User: The target is a DUF4136 domain-containing protein from a Gammaproteobacteria bacterium, with this sequence: MKLKTILLSGILLFIQYSNAYEPMTEERRLKYIMAVLPDFVSSANYCALIQYTSVEIAPHEIDYEEKQIYHAKVLETFRGPKYKNITFTTSTEVGDGTGINTTPVVITLCHNKEGLWGLGIGSEYPAIKEVIDATKKIVEKTKDQKNFEYCK

The starting design is an 89-residue minibinder: MFKKKNFIPGYTELNGRLVRNFMSKYISIRVFRDEDGNLVIRLRVRKGDKHGYLEEILPPSETLDDDEVLKLMEEKLKKEKPDLYKALQ

Predicted structure:
Amino acid sequence: MKLKTILLSGILLFIQYSNAYEPMTEERRLKYIMAVLPDFVSSANYCALIQYTSVEIAPHEIDYEEKQIYHAKVLETFRGPKYKNITFTTSTEVGDGTGINTTPVVITLCHNKEGLWGLGIGSEYPAIKEVIDATKKIVEKTKDQKNFEYCK
Amino acid sequence: MFKKKNFIPGYTELNGRLVRNFMSKYISIRVFRDEDGNLVIRLRVRKGDKHGYLEEILPPSETLDDDEVLKLMEEKLKKEKPDLYKALQ
């Protein structure tokens, strides 16, 4: 019984990355990330390397949407205020789950006097060297940018 | 309004799936393959107190580029939820 349970867990992992899903290799993931990273980094006025600490589900008014409140430690700020810790909200679909990345991510967020808010799924990327290096180059290239289209 | 330039594109991994996203102030579109390989396109719209949710499921052989996805979902929104579509104008 336990041996079959372990095998089923392993099968579920393969199903998550199977032919029914687009196959995900590290090289392919990086290619997709690098293709969208310039638009991602330039879209919003806060960009940082963070480590999530928790997530909460907030009350929501719409049956198919879920409001999530994220808490994170800031490891490095690329653009925006140098907070030590941040709290931000996002709106996503019911059923997306409450899993958070256990390793650091590069994230973009909008910020104003009222707080930080996220764009939703697709606003964060793994904090591997290639992503971090490219993010810093894009931030430097856009250091004089005043208008952040998504945040307005 | 369902033009590629009006959206921030993205990719993410959600529950082991690669999800292609198109995000704007009022509109969220996500595209992925389900367990059977079907192309699933979900649209959420929220503007003030008006909101909507639509889904298109296409067979595994179907491949659409970004512009085709956006056109398809604009046409579907206009047809199935015309009051919501008008509110986005």
């Amino acid at each position: 019984m336990k041996l079959k349970t372990i095998l089923l867990s392993g099968i579920l992992l393969f199903i998550q990355y199977s032919n029914a899903y687009e196959p995900m290799t590290e090289e392919r993931r990086l290619k997709y990330i690098m293709a969208v990273l310039p638009d991602f980094v330039s879209s919003a006025n806060y960009c940082a390397l963070i480590q999530y600490t928790s997530v909460e589900i907030a009350p929501h008014e719409i049956d198919y949407e879920e409001k999530q409140i994220y808490h994170a430690k800031v490891l490095e700020t690329f653009r925006g205020p140098k907070y030590k810790n941040i709290t931000f909200t996002t709106s996503t679909e019911v059923g997306d789950g409450t899993g958070i990345n256990t390793t650091p991510v590069v994230i973009t967020l909008c910020h104003n006097k009222e707080g930080l808010w996220g764009l939703g799924i697709g606003s964060e990327y793994p904090a591997i060297k290639e992503v971090i290096d490219a993010t810093k180059k894009i931030v430097e290239k856009t250091k004089d940018q005043k208008n952040f289209e998504y945040c307005k | 309004m369902f033009k590629k330039k009006n959206f921030i594109p993205g990719y993410t991994e959600l529950n082991g799936r690669l999800v292609r996203n198109f995000m704007s102030k009022y509109i969220s579109i996500r595209v992925f393959r389900d367990e059977d390989g079907n192309l699933v396109i979900r649209l959420r719209v929220r503007k003030g107190d008006k909101h909507g949710y639509l889904e298109e499921i296409l067979p595994p052989s179907e491949t659409l580029d970004d512009d085709e996805v956006l056109k398809l979902m604009e046409e579907k929104l206009k047809k199935e939820k015309p009051d919501l579509y008008k509110a986005l104008q």

Where do they meet?

Reply: Every structure and binding outcome here is computed, and none is measured. The binder's first two strands face a largely hydrophobic region of the target, including Y32, V36, F40, I121 and Y150. On strands 3 and 4, binder arginines R30, R42, R44 and R46 pair with an acidic patch formed by target E65, E93 and D96. Strand 5 lies against target I62 and Y64.

User: Call the best design so far the parent. After R30G and R33K, does the binder hold the target more or less avidly?

Reply: Less avidly, the prediction suggests, so the starting design stays. On strand 3, binder R30 forms salt bridges with target E93 and D96, while R33 only grazes target A20 and Y21. The variant cannot be placed reliably. Glycine cannot pair with those acids, a plausible cause, though the two replacements are not separated.

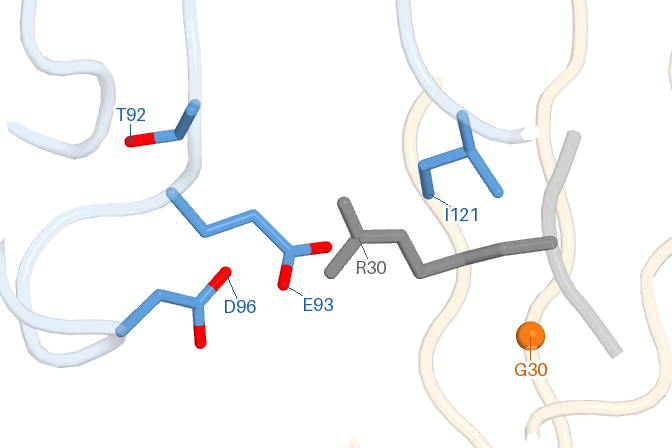
R30G near target T92, E93, D96 and I121, with the old side chain gray, the new one orange and target residues blue. Throughout, dashed lines are the polar contacts of just the one model drawn; only those that persist from model to model count as bonds in the text.

User: How does a variant with G10Y and T12V stack up against the parent?

Reply: Far ahead in predicted binding, and it becomes the parent. On strand 1, binder G10 hardly reaches target Y125, whereas Y10 rests against target V36 and F40 and hydrogen-bonds to the backbone of I121. Binder V12 keeps threonine's contact with target I121. Elsewhere, binder E13 gains contact with target M24, and binder K25 pairs with target E149. A ring covering hydrophobic surface probably helps, though valine may contribute too.

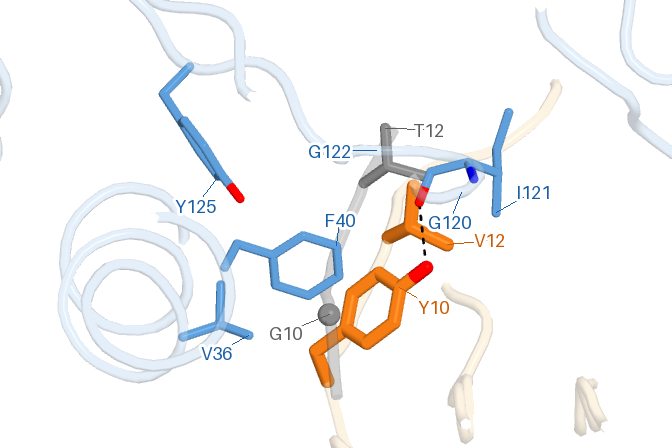
G10Y and T12V beside target V36, F40, I121 and Y125.

User: With Y11N and N15L, does it bind more tightly than the parent?

Reply: No, modelled binding is far weaker, and both are dropped. Binder Y11 on strand 1 leans on target Y32, while the binder's loop residue N15 skims target G95 and D96. No dependable pose emerges afterward. Losing aromatic packing could hurt, as could placing leucine beside an acid.

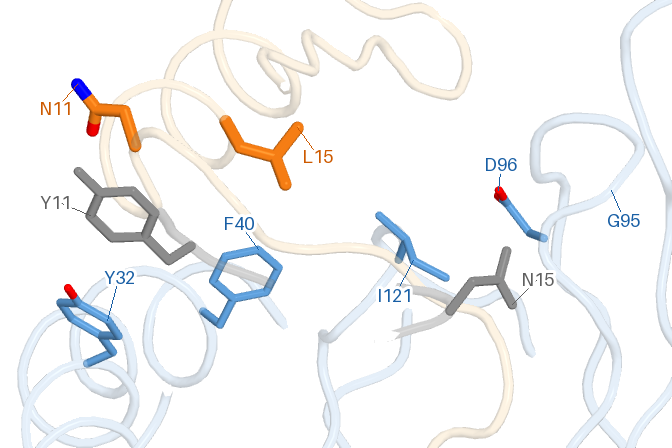
Y11N and N15L, laid onto the parent's pose, near target Y32, G95 and D96.

User: Do L14K and R42M bring about stronger binding?

Reply: No, predicted binding weakens sharply, so the parent stands. Binder L14 on strand 1 touches target I121, and binder R42 on strand 4 pairs with target E93. The variant's placement is uncertain, but both replacements look mismatched: one brings charge to a hydrophobic contact, and the other removes it from a salt bridge.

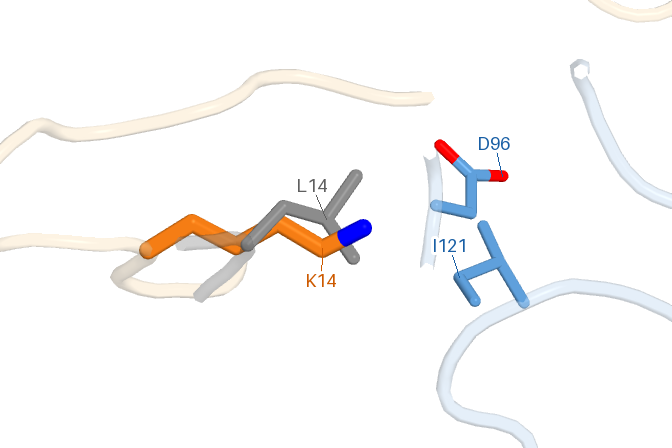
L14K, laid onto the parent's pose, beside target D96 and I121.

User: Gain, loss or no change from P9M, L14I and G52A?

Reply: A predicted gain, and all three carry forward. Binder position 9 has no persistent target contact either way, and I14 meets target I121 as leucine does. On strand 5, binder G52's backbone hydrogen bond to target Y64 gives way to a faint touch. Binder M23 gains contact with target G120, while binder K25 loses its salt bridge. These contacts do not clearly explain the improvement.

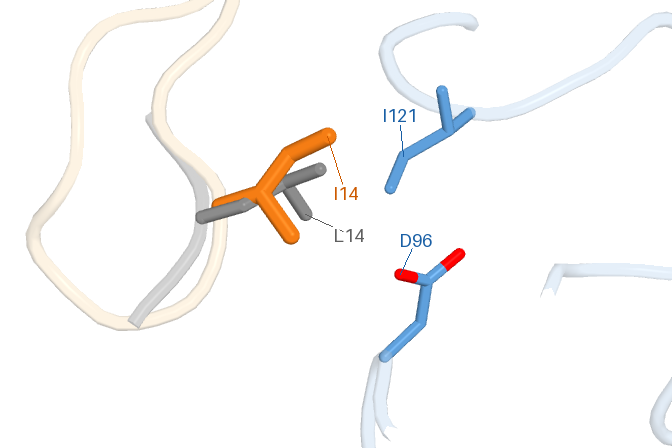
L14I beside target D96 and I121.

User: After Y10F and L64G, is binding more or less avid?

Reply: Less avid, as modelled, so neither is kept. Binder F10 contacts target V36, F40, I121 and G122, but lacks the hydroxyl that bonds to the I121 backbone. That bond may matter. Binder loop position 64 has no lasting target contact, although glycine there could loosen the fold.

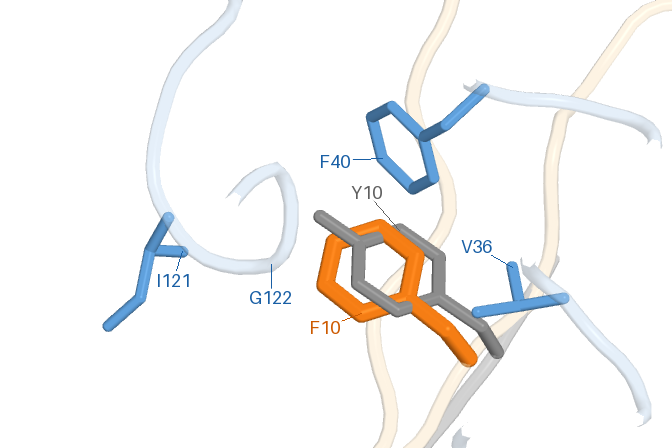
Y10F among target V36, F40, I121 and G122.

User: How does the step with Y10G and M23L compare with the parent?

Reply: Far behind in the prediction, and it is discarded. Binder G10 loses the tyrosine's packing and hydrogen bond. On strand 2, binder M23 nestles against target F40, L119 and G120 and makes a backbone hydrogen bond to Y150, whereas L23 only brushes that area. The binder shifts, and its N21 bonds to the backbone of target I121. Weakening two neighboring anchors probably outweighs that new bond.

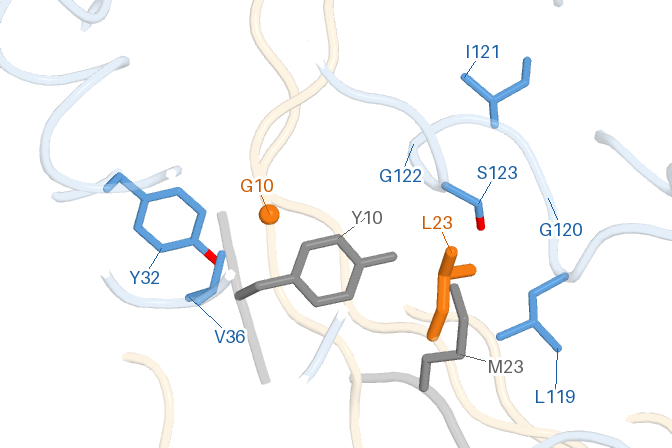
M23L and Y10G near target V36, L119, G120 and I121.

User: Does a variant with E13Y, G16F and F32L bind more tightly?

Reply: No, it is expected to bind much more weakly, and the parent stays. Binder E13 on strand 1 forms a salt bridge with target R29, while binder G16 in a loop and F32 on strand 3 have no stable target contacts. The variant has no trustworthy pose. Losing the charge pair may be responsible, or the other replacements may disturb the fold.

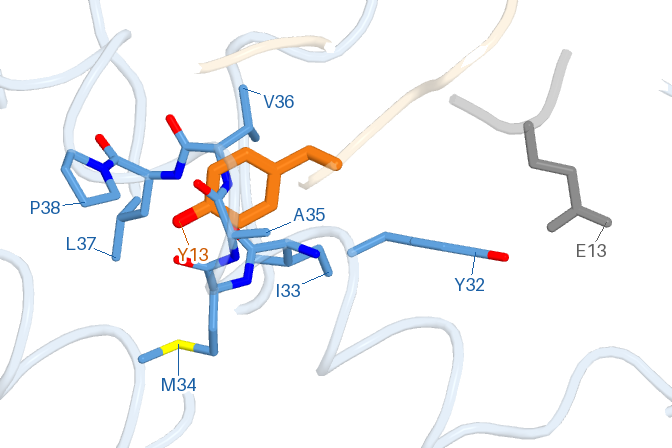
E13Y, laid onto the parent's pose, with target residues Y32 through P38.

User: Do M23I and Y26N strengthen binding?

Reply: Yes, stronger binding is predicted, making this the new parent. Binder I23 keeps the packing against target F40 and L119 and the backbone bond to Y150, but gives up G120. Binder loop position 26 makes no regular target contact before or after. Isoleucine is less flexible than methionine and may settle more readily here, but the contacts alone do not account for the gain.

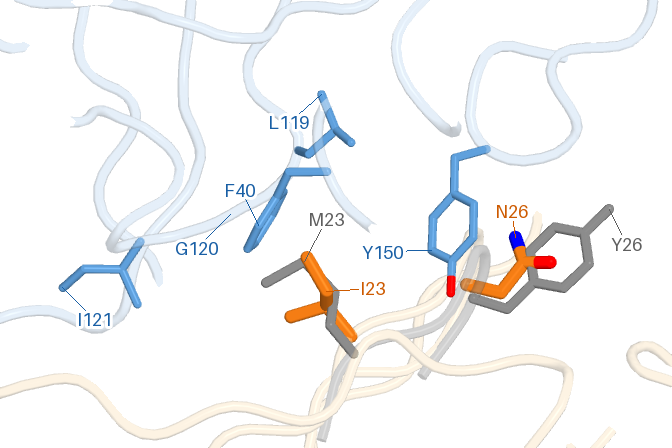
M23I and Y26N with target F40, L119, G120 and Y150.

User: Is it gain, loss or no change with Y11V and K25E?

Reply: A computed loss, so both are set aside. Binder V11 lacks tyrosine's contact with target Y32. The binder's loop residue 25 goes from grazing target E149, Y150 and K152 to resting against K152. The pose moves, and binder E13 leaves target M24. As with Y11N, a smaller side chain may be a poor substitute for the ring.

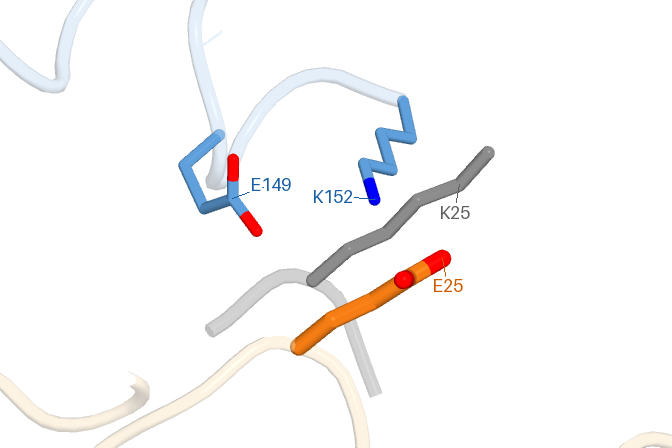
K25E beside target E149 and K152.

User: After R42H and R46L, does it bind more or less avidly?

Reply: Less avidly, by prediction, and the parent is retained. On strand 4, binder H42 touches and hydrogen-bonds to target E93 in place of a salt bridge. Binder L46 loses arginine's pairing with target E65 and most of its contact with I62. Binder Y10 gains target G122, but binder I23 loses its bond to target Y150 and binder R44 leaves target Y64. The acidic patch seems to prefer long, positive side chains.

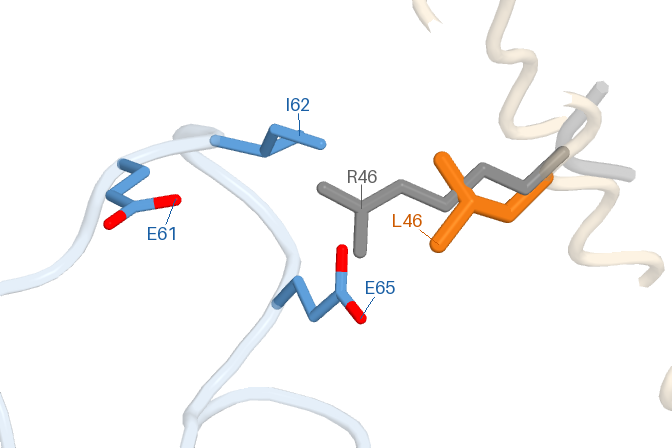
R46L near target E61, I62 and E65.

User: Where does a variant with Y10F, L18H and D34R stand against the parent?

Reply: Far behind on predicted binding, so it goes no further. Binder F10 again packs without the hydrogen bond. On strand 2, binder L18 lies against target Y32, whereas H18 only skims target M24 and Y32. Binder position 34 on strand 3 has no sustained contact either way. Binder V12 gains target I121, but binder E13 loses target M24 and binder I23 its bond to target Y150. A more polar residue at 18 may compound the missing hydroxyl.

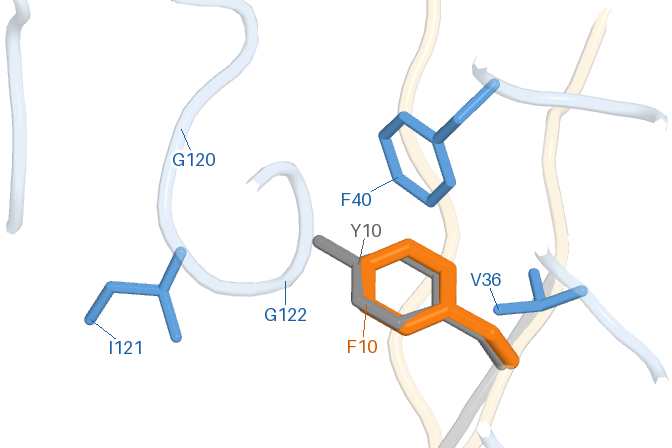
Y10F with target V36, F40, G120, I121 and G122.

User: Is binding tighter with Y10R and E13H?

Reply: No, it is modelled as far weaker, and neither carries forward. Binder R10 leaves target V36 and F40 for Y32 and G122, bonding to the latter's backbone. Binder H13 holds target R29 by a hydrogen bond instead of a salt bridge. The binder repositions: its Y11 gains contacts, but N6, I8 and I23 each lose some of their hold. Arginine probably suits the hydrophobic site poorly, and histidine cannot supply glutamate's negative charge.

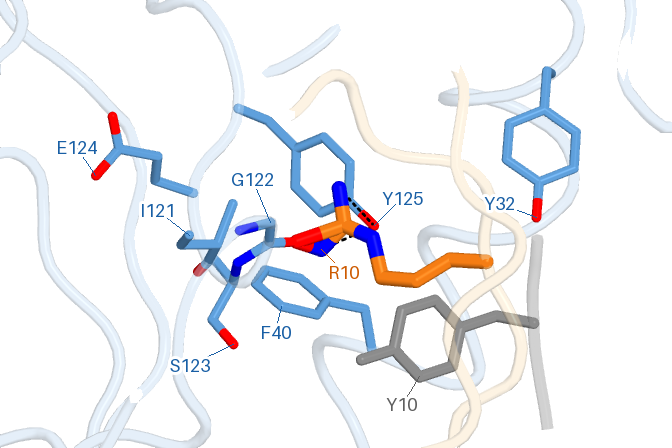
Y10R near target Y32, F40, I121 and G122.

User: Does stronger binding result from F7V and I8V?

Reply: No, computed binding weakens greatly, so the parent holds. The binder's loop residue 7 goes from brushing target Y150 to making a backbone hydrogen bond with it. On strand 1, binder V8 still touches target D39, F40 and Y150, but both it and binder I23 lose their backbone bonds to Y150. Binder Y10 and S24 gain packing, while binder E13 loses target M24. Rearrangement around target Y150 may be costly, though the contacts do not readily explain so large a drop.

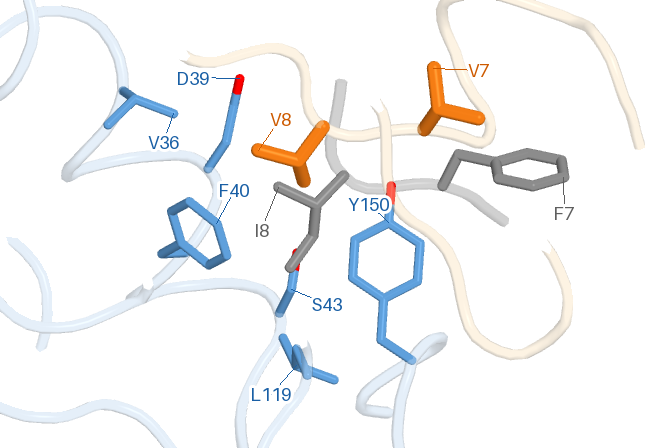
I8V and F7V beside target D39, F40, S43 and Y150.

User: Gain, loss or no change from Y10F and R46K?

Reply: A predicted loss, leaving the parent in place. Binder F10 keeps the ring's packing without its hydrogen bond. Binder K46 preserves the salt bridge to target E65 but loses contact with I62. Binder V12 gains target I121, while binder I23 comes off target F40 and L119. Every variant containing Y10F falls behind, which points to the hydroxyl, although that replacement never appears alone.

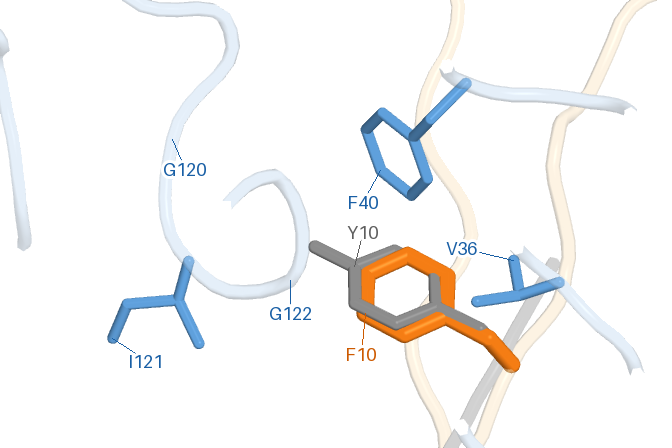
Y10F against target V36, F40, I121 and G122.

User: Which design is best overall?

Reply: The one carrying P9M, G10Y, T12V, L14I, M23I, Y26N and G52A. It is predicted to bind far better than the start, with a confidently modelled interface. Its sequence is: MFKKKNFIMYYVEINGRLVRNFISKNISIRVFRDEDGNLVIRLRVRKGDKHAYLEEILPPSETLDDDEVLKLMEEKLKKEKPDLYKALQ

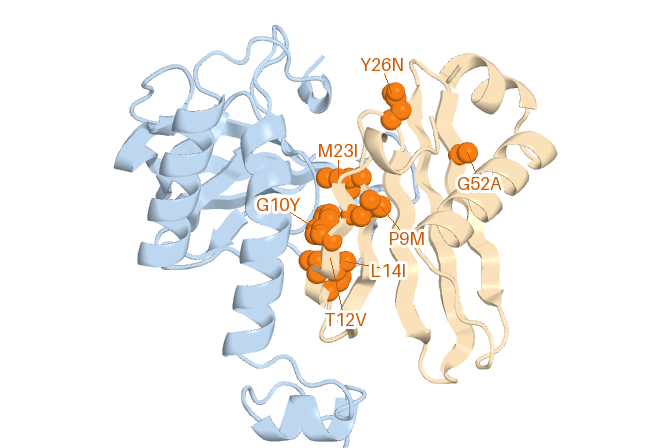
The final complex, with the target pale blue, the binder pale orange and side chains that differ from the start as orange spheres.

User: What does this target want from a binder?

Reply: The predictions favor tyrosine at binder position 10, covering target V36 and F40 and bonding to the I121 backbone. Around it they favor hydrophobic side chains: binder I8 and I23 by target F40, both with backbone bonds to Y150, binder Y11 and L18 on target Y32, and binder I14 on target I121.

They also favor complementary charges, with binder E13 facing target R29 and binder arginines 30, 42, 44 and 46 facing target E65, E93 and D96. Binder H51, A52 and Y53 complete the interface at target Y64.

Since every step combines replacements, individual preferences remain inferences. Still, the predictions argue against removing the tyrosine hydroxyl at position 10, shrinking the hydrophobic anchors or making them polar, and neutralizing the salt bridges.